A binder for this site on a C-type lysozyme inhibitor domain-containing protein from Neisseriaceae has to satisfy two kinds of chemistry at once. The strands present phenylalanine and valine side chains, which favor burial, while the adjoining loops are rich in acids and amides, which need new partners if they lose their water. The binder here is a nanobody, and residues are numbered sequentially along each chain. Every structure is computed, and every verdict on binding comes from a prediction about the interface rather than a measurement.

Target sequence: MKHIASILLLALGMTAQATYAAPAKDLPLDDTNCIAQPLTVKRGETYHFRNTAGNVVLTIRPVSPDIIVKGPDGKRIALEKGTDIENGDGFSFADLDRKGRYSITFPRAGKVEQLCVNAAG

Starting nanobody: QLQLVESGGGLVQAGGSMRLSCAASGFTRTISNGWHRQAPGKQRELVAKINSEGTYYDDSVKGRFTISRDNTKNTVYLQMNSLKVEDTAVYYCAALTRVGGVLGYYWGQGTQVTVSS

Computed backbone of the complex, before any changes:
């Protein structure tokens, strides 16, 4: 279980059932702005992160050209393929040059082995 | 022209210490550096990572290993303390950097670390 859903609150003396929506899915990034462990995703699942640095590089393993990345303006950002000669497959990447909130949608179920959002310099 | 060269490996007794170095040449700026290891018959695994935002350690090495970087020497280090037999592996350094506009993950040739009981 990779995400914490917050279930709030039975008030004392209430008989009404309180139902809380799961919080928006944020990417579970560690102190290096990478996922700390592989992320299992479902078809159509969307995660969010905030670019505060301005110039960042998104990297994703394995290569996933069909992942949908949208910037703060809601427009899709194309993924490119990065080189990793030792592994042969490489990785997918995008340069993200606007501060703000981004979304990543996984059109197919699978496992994301690595995902990073790192300052590019 | 781009090279990562590991050094500092060898034979050490369990409980001992060792420092690995990774000298980079032909790189002007890296996004991140990592140390990976591969034991015989096993997959290569990330051991430690460093970038401008922080550090990461695999749970099996936390509190024993320290990654650091000297930008003036373009060199990344892995200080390994309290070594265990299961730390025996070939250790590879790696760097995420851009070459000619293309982002790539580059690897050194590896250095053997053998921990004897």
């Amino acid at each position: 279980m990779k995400h914490i859903a917050s279930i709030l609150l039975l008030a004392l003396g209430m008989t009404a059932q309180a139902t809380y929506a799961a919080p928006a899915k944020d990417l579970p990034l560690d102190d290096t702005n990478c996922i700390a462990q592989p992320l299992t995703v479902k078809r159509g699942e969307t995660y969010h992160f905030r670019n505060t640095a301005g110039n960042v590089v998104l990297t994703i393993r394995p290569v996933s050209p069909d992942i949908i990345v949208k910037g703060p303006d809601g427009k899709r950002i194309a993924l490119e393929k990065g080189t990793d000669i030792e592994n042969g497959d490489g990785f997918s990447f995008a340069d993200l040059d606007r501060k703000g909130r981004y979304s990543i949608t996984f059109p197919r179920a699978g496992k994301v082995e690595q995902l990073c959002v790192n300052a590019a310099g | 022209q781009l090279q990562l060269v590991e050094s500092g490996g060898g034979l050490v007794q369990a409980g001992g210490s060792m420092r690995l170095s990774c000298a980079a040449s032909g790189f002007t700026r890296t996004i991140s550096n990592g140390w990976h290891r591969q034991a015989p018959g096993k997959q290569r695994e990330l051991v430690a990572k460093i970038n401008s935002e922080g550090t990461y350690y695999d749970d099996s090495v936390k509190g024993r290993f320290t990654i650091s970087r000297d930008n003036t020497k373009n060199t990344v280090y892995l200080q390994m303390n309290s070594l265990k037999v299961e730390d025996t592996a070939v250790y590879y350094c790696a760097a995420l950097t851009r070459v000619g506009g293309v982002l790539g993950y580059y690897w050194g040739q590896g250095t053997q670390v053998t921990v004897s009981s």

Each variant is made from, and compared with, the best design so far, called the parent sequence.

The first variant carries R29T in CDR1 and Y56W in CDR2. Binder Arg29 grazes target Gly121, and Tyr56 brushes the target loop at Asp30 and Thr32. When it comes to this pair, predicted binding gets better, and both mutations enter the parent sequence. Thr29 makes no lasting contact, while Trp56 keeps the light touches and just reaches target Ala36. The larger ring may cover the loop better, but such faint contacts cannot show which mutation helps.

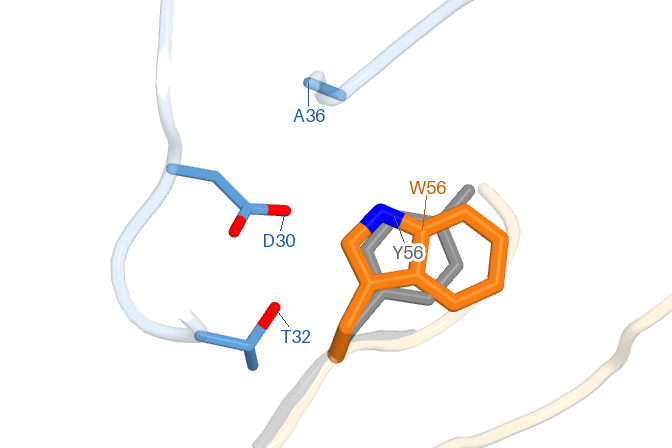
Y56W is shown near target Asp30, Thr32 and Ala36, with the old side chain gray, the new one orange and target residues blue. The close-ups each come from a single predicted structure, whose polar contacts are dashed; the discussion ignores those that don't recur across predictions.

R98K and V102T alter CDR3, where Arg98 forms a salt bridge with target Asp95 and Val102 skims target Thr83. As a result of these mutations, predicted affinity is lost. Lys98 keeps the bridge, and Thr102 has no stable contact. Lysine may engage the carboxylate less well than arginine's forked guanidinium does, though the threonine could also be responsible.

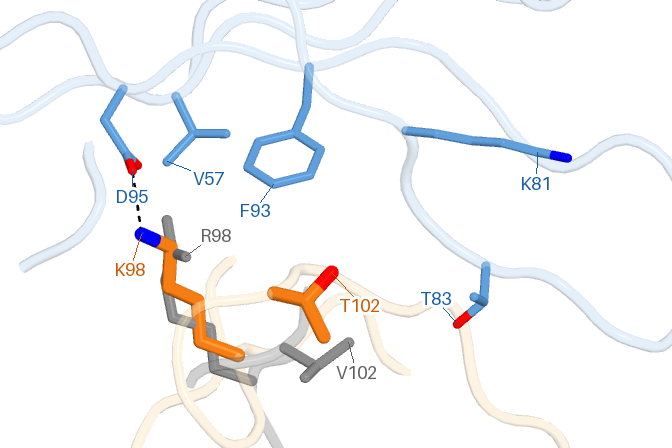
R98K and V102T are shown with target Thr83, Phe93 and Asp95.

Also in CDR3, L96V shortens a leucine resting on target Phe91, and Y105Q replaces a tyrosine that lies against target Asp84 and shares a backbone hydrogen bond with target Thr83. Benchmarked against the parent sequence, this variant ranks far lower for predicted binding. Gln105 keeps both contacts and adds a hydrogen bond to target Arg61, but Val96 no longer reaches the phenylalanine. Among other shifts, binder Glu53 loses its bond to target Asn118. Lost nonpolar burial probably outweighs the gains.

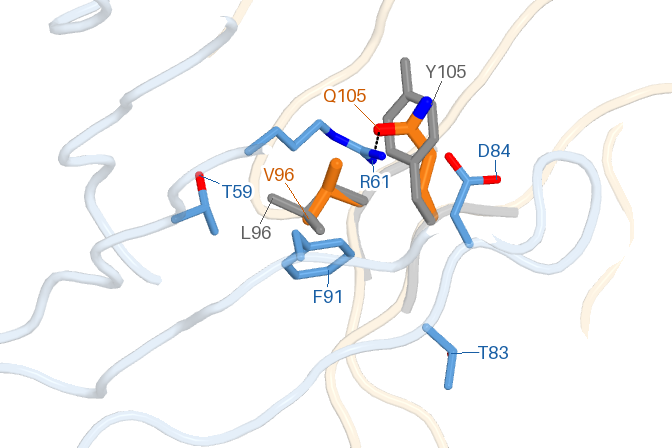
L96V and Y105Q are shown with target Arg61, Thr83, Asp84 and Phe91.

The next variant pairs N51H with G104F. Asn51 in CDR2 hydrogen-bonds to the backbone of target Thr32, and Gly104 in CDR3 lightly touches target Thr83 and Phe91. The pair appears to impair predicted binding severely. No reliable bound arrangement emerges, so there are no new contacts to read. Either ring might crowd a closely fitting spot.

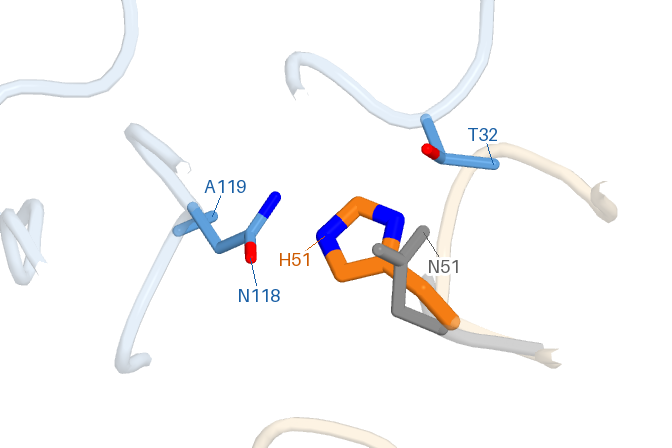
N51H, laid onto the parent's pose, is shown with target Thr32, Asn118 and Ala119.

E53N and L103T change both CDR2 and CDR3. Glu53 lies against target Thr32 and Asn33 and hydrogen-bonds to target Asn33, Asn118 and the Ala119 backbone. Leu103 covers target Phe91 and Phe93 and pairs its backbone with target Thr83. Compared with the parent sequence, these mutations produce far looser modelled binding. The nanobody cannot be placed with confidence, plausibly because a short, polar threonine is poor cover for two phenyl rings.

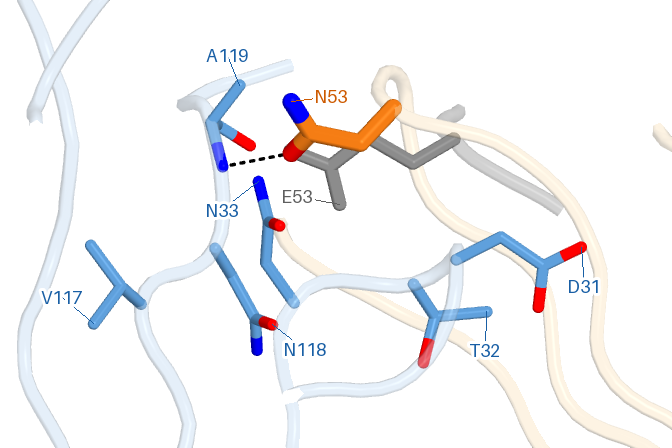
E53N is shown with target Thr32, Asn33, Asn118 and Ala119.

G104Y adds a ring at the glycine beside target Thr83 and Phe91, and Y106F removes the hydroxyl from a tyrosine that grazes the same threonine. When it comes to these mutations, predicted binding gets much worse. Again no dependable pose appears. The glycine replacement is the larger chemical change and so the likelier cause.

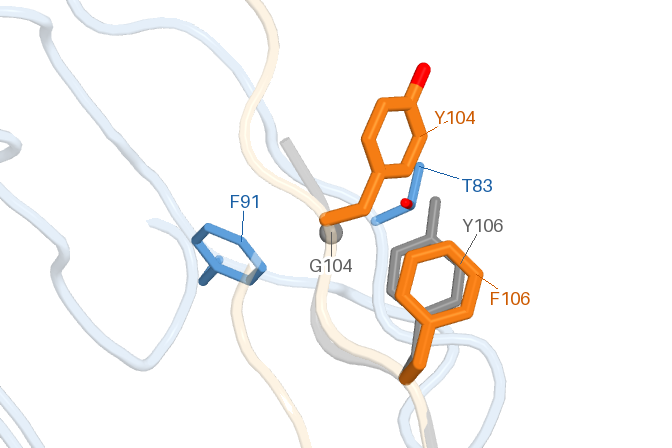
G104Y and Y106F, laid onto the parent's pose, are shown with target Thr83 and Phe91.

In CDR1, T28V changes a residue with no steady partner, and I31L rearranges a side chain seated on target Val57. As a result, computed affinity is lost. Leu31 meets target Val57 and Ala120, and binder Tyr106 now lies against target Ile85. These added contacts do not explain the decline.

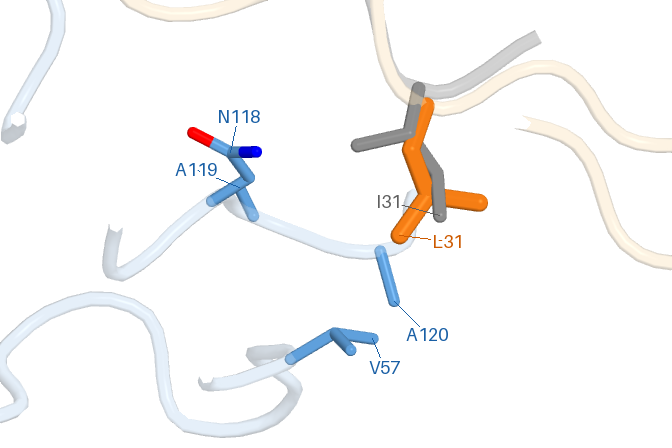
I31L is shown with target Val57, Asn118, Ala119 and Ala120.

R98K returns, at the salt bridge to target Asp95, together with G104H beside target Thr83 and Phe91. Set against the parent sequence, the variant ranks far lower for predicted binding, and its position on the target is uncertain. Since Lys98 kept the bridge earlier, suspicion falls mainly on the histidine.

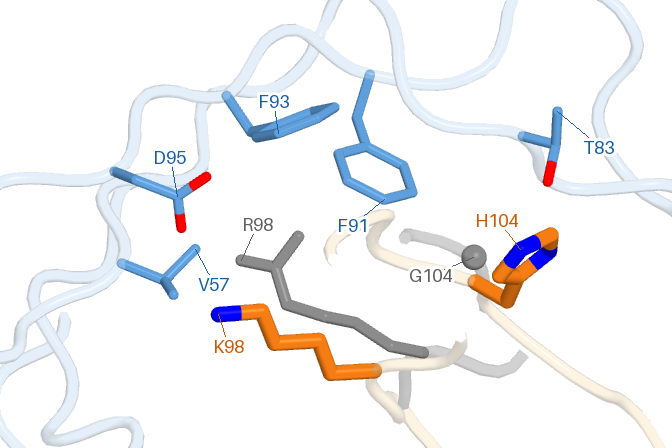
R98K and G104H, laid onto the parent's pose, are shown with target Thr83, Phe91, Phe93 and Asp95.

S52R and E53N are neighbors in CDR2. Ser52 only brushes target Ala119, whereas Glu53 bonds to target Asn33, Asn118 and Ala119. The pair appears to improve predicted binding, and both mutations join the parent sequence. Arg52 settles against target Ala119, Asn53 stays on target Thr32 and Asn33 without the hydrogen bonds, and binder Ile31 gains contact with target Asn118. Removing an acid and adding a base may suit this acidic site, although neither mutation is tested alone. The result also points toward L103T as the trouble in the earlier E53N variant.

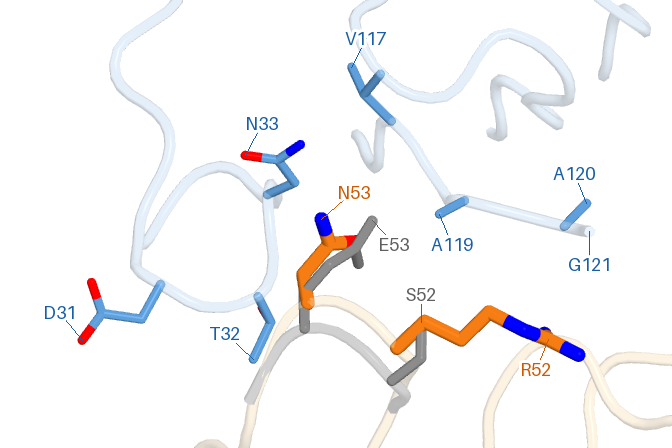
S52R and E53N are shown with target Asp31, Thr32, Asn33 and Ala119.

N33A trims a CDR1 residue with no stable target contact, and Y105W enlarges the tyrosine at target Thr83 and Asp84. Relative to the new parent sequence, they produce much looser predicted binding. Trp105 keeps those contacts and adds target Phe91, and binder Asn53 bonds to the target Ala119 backbone, but binder Ile31 leaves target Val57. Binder Asn33 may help shape CDR1 without touching the target.

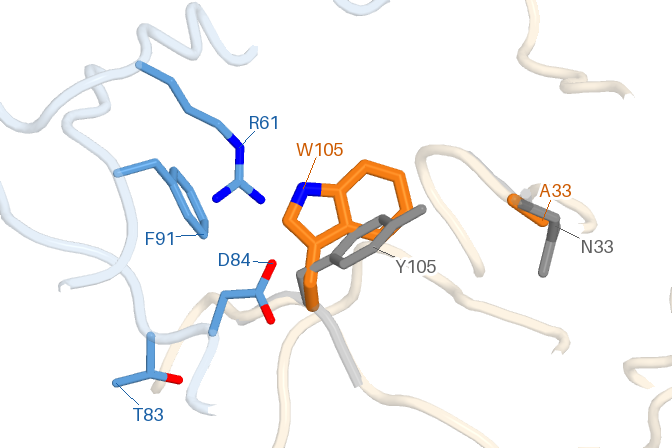
The N33A and Y105W variant is shown near target Arg61, Thr83, Asp84 and Phe91.

Y105W is next combined with N53D, which puts an acid where asparagine rests on target Thr32 and Asn33. With this pair, expected binding gets worse. Trp105 again reaches target Phe91 and Asp53 hydrogen-bonds to target Asn33 and Asn118, while binder Ile31 loses its contact with the latter. The new bonds may not repay the cost of bringing a carboxylate near an acidic loop.

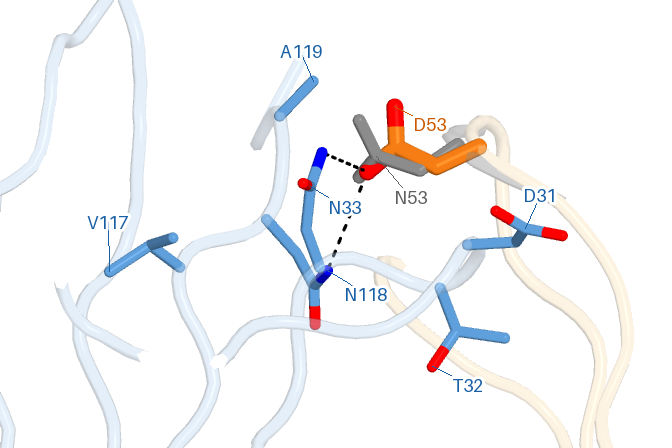
N53D is shown with target Asp31, Thr32, Asn33 and Asn118.

Another variant joins Y105W to I31L, at an isoleucine that now touches target Val57, Asn118 and Ala120. As a result of the two, predicted affinity is lost. Leu31 keeps the same partners and Trp105 adds target Phe91, so the contacts offer no clear reason. Both mutations have appeared in other unfavorable pairs, and either could contribute.

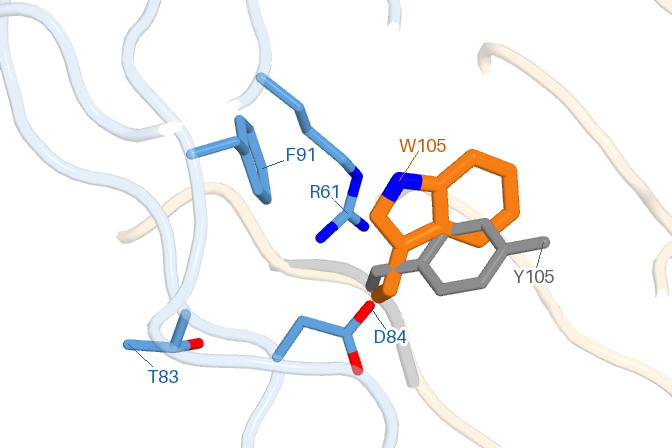
Y105W is shown with target Arg61, Thr83, Asp84 and Phe91.

T30V and Y105F each remove a hydroxyl, one from a CDR1 threonine with no lasting contact and one from the tyrosine against target Asp84. Benchmarked against the parent sequence, the variant ranks far lower for computed binding. Phe105 retains the backbone bond and touches target Arg61, Asp84 and Phe91, and binder Asn51 gains a bond to target Asn118. Either hydroxyl may have a role that these contacts do not reveal.

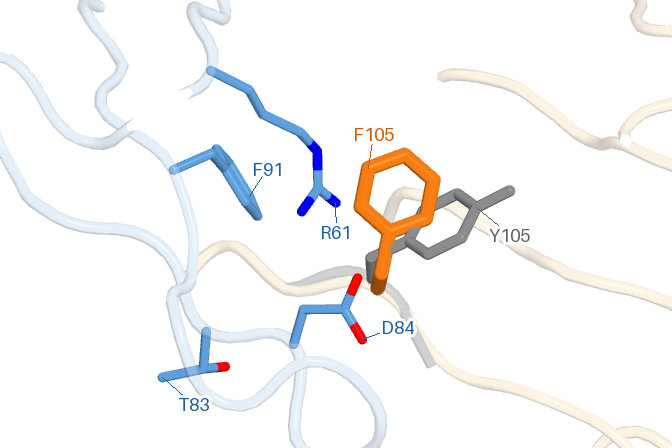
Y105F is shown with target Arg61, Thr83, Asp84 and Phe91.

R52Y replaces the arginine on target Ala119, and Y105L the tyrosine at target Thr83 and Asp84. Together they appear to impair modelled binding. Tyr52 spreads across target Ala119 to Gly121, Leu105 preserves the old contacts, and binder Asn53 bonds to the target Ala119 backbone. Losing the positive charge or the phenol at position 105 may cost more than the wider contact returns.

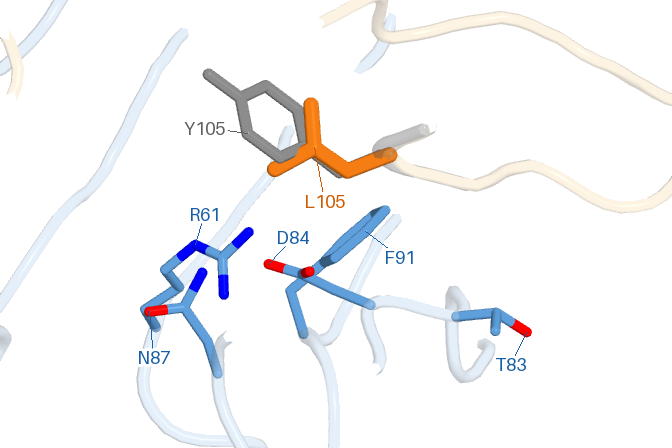
Y105L is shown with target Arg61, Thr83, Asp84, Asn87 and Phe91.

G54A adds a methyl to a CDR2 glycine that skims target Asp31 and Thr32, and L103A cuts back the leucine over target Phe91 and Phe93. Compared with the parent sequence, they produce far looser predicted binding, with no trustworthy pose. As with threonine, a smaller residue at position 103 probably leaves the rings uncovered, though the glycine may matter too.

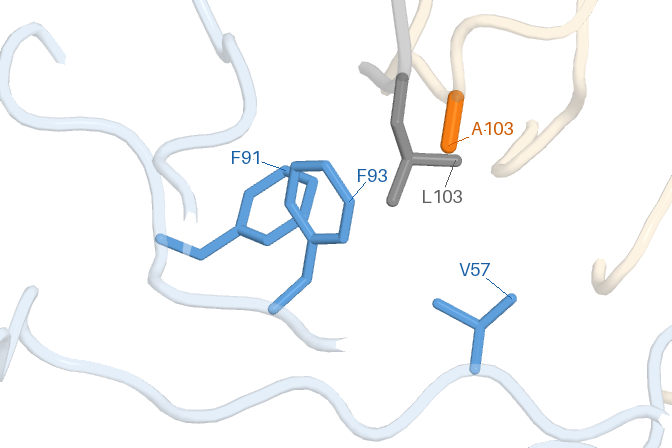
L103A, laid onto the parent's pose, is shown with target Val57, Phe91 and Phe93.

R52I and G104V put branched side chains in place of the arginine on target Ala119 and the glycine near target Thr83 and Phe91. When it comes to this pair, predicted binding gets much worse. Ile52 stays on the alanine, and Val104 presses against target Thr83 and Ile85. Among other changes, binder Tyr105 gains a backbone bond to target Ile85, and binder Leu103 takes over target Val57 from binder Ile31. This suggests that making room for a side chain at position 104 forces an unfavorable rearrangement.

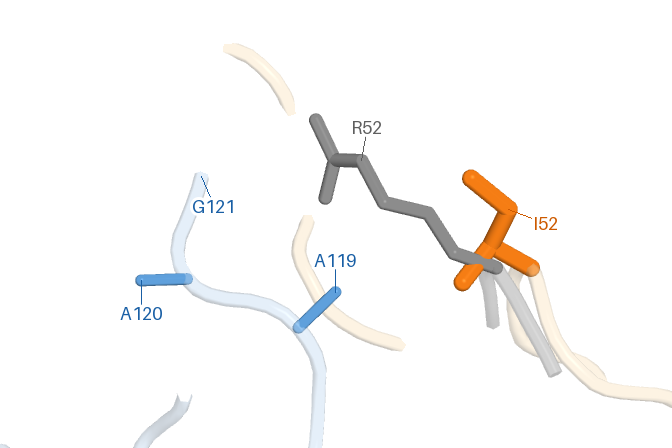
R52I is shown with target Ala119, Ala120 and Gly121.

The best design overall carries R29T, S52R, E53N and Y56W. It is predicted to bind far better than the starting nanobody, with a confidently modelled interface.

Final sequence: QLQLVESGGGLVQAGGSMRLSCAASGFTTTISNGWHRQAPGKQRELVAKINRNGTWYDDSVKGRFTISRDNTKNTVYLQMNSLKVEDTAVYYCAALTRVGGVLGYYWGQGTQVTVSS

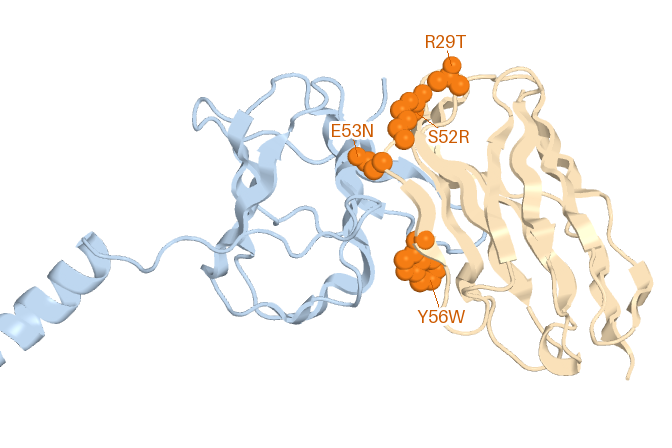
The whole final complex is shown with the target pale blue, the binder pale orange and side chains that differ from the start as orange spheres.

The predictions favor a CDR3 whose backbone pairs with target Thr83 at positions 103 and 105, with Leu96 on target Phe91 and Leu103 across target Phe91 and Phe93. Around these, they favor Arg98 facing target Asp95, tyrosine at position 105 against target Asp84, and Ile31 on target Val57. Framework Trp107, which is never varied, hydrogen-bonds to target Asp84 and rests on target Glu86. In CDR2, Lys49 and Asn51 hold target Thr32, and the preferred neighbors are a basic Arg52 with a neutral Asn53. Trp56 and Thr29 are likewise favored as a pair.

Because mutations always come in twos, recurring patterns are the firmest guide to what to avoid: a side chain at position 104, a smaller residue at position 103, or a substitute for Tyr105. Extra contacts alone are a poor guide here, since several variants gain them and are still predicted to bind worse.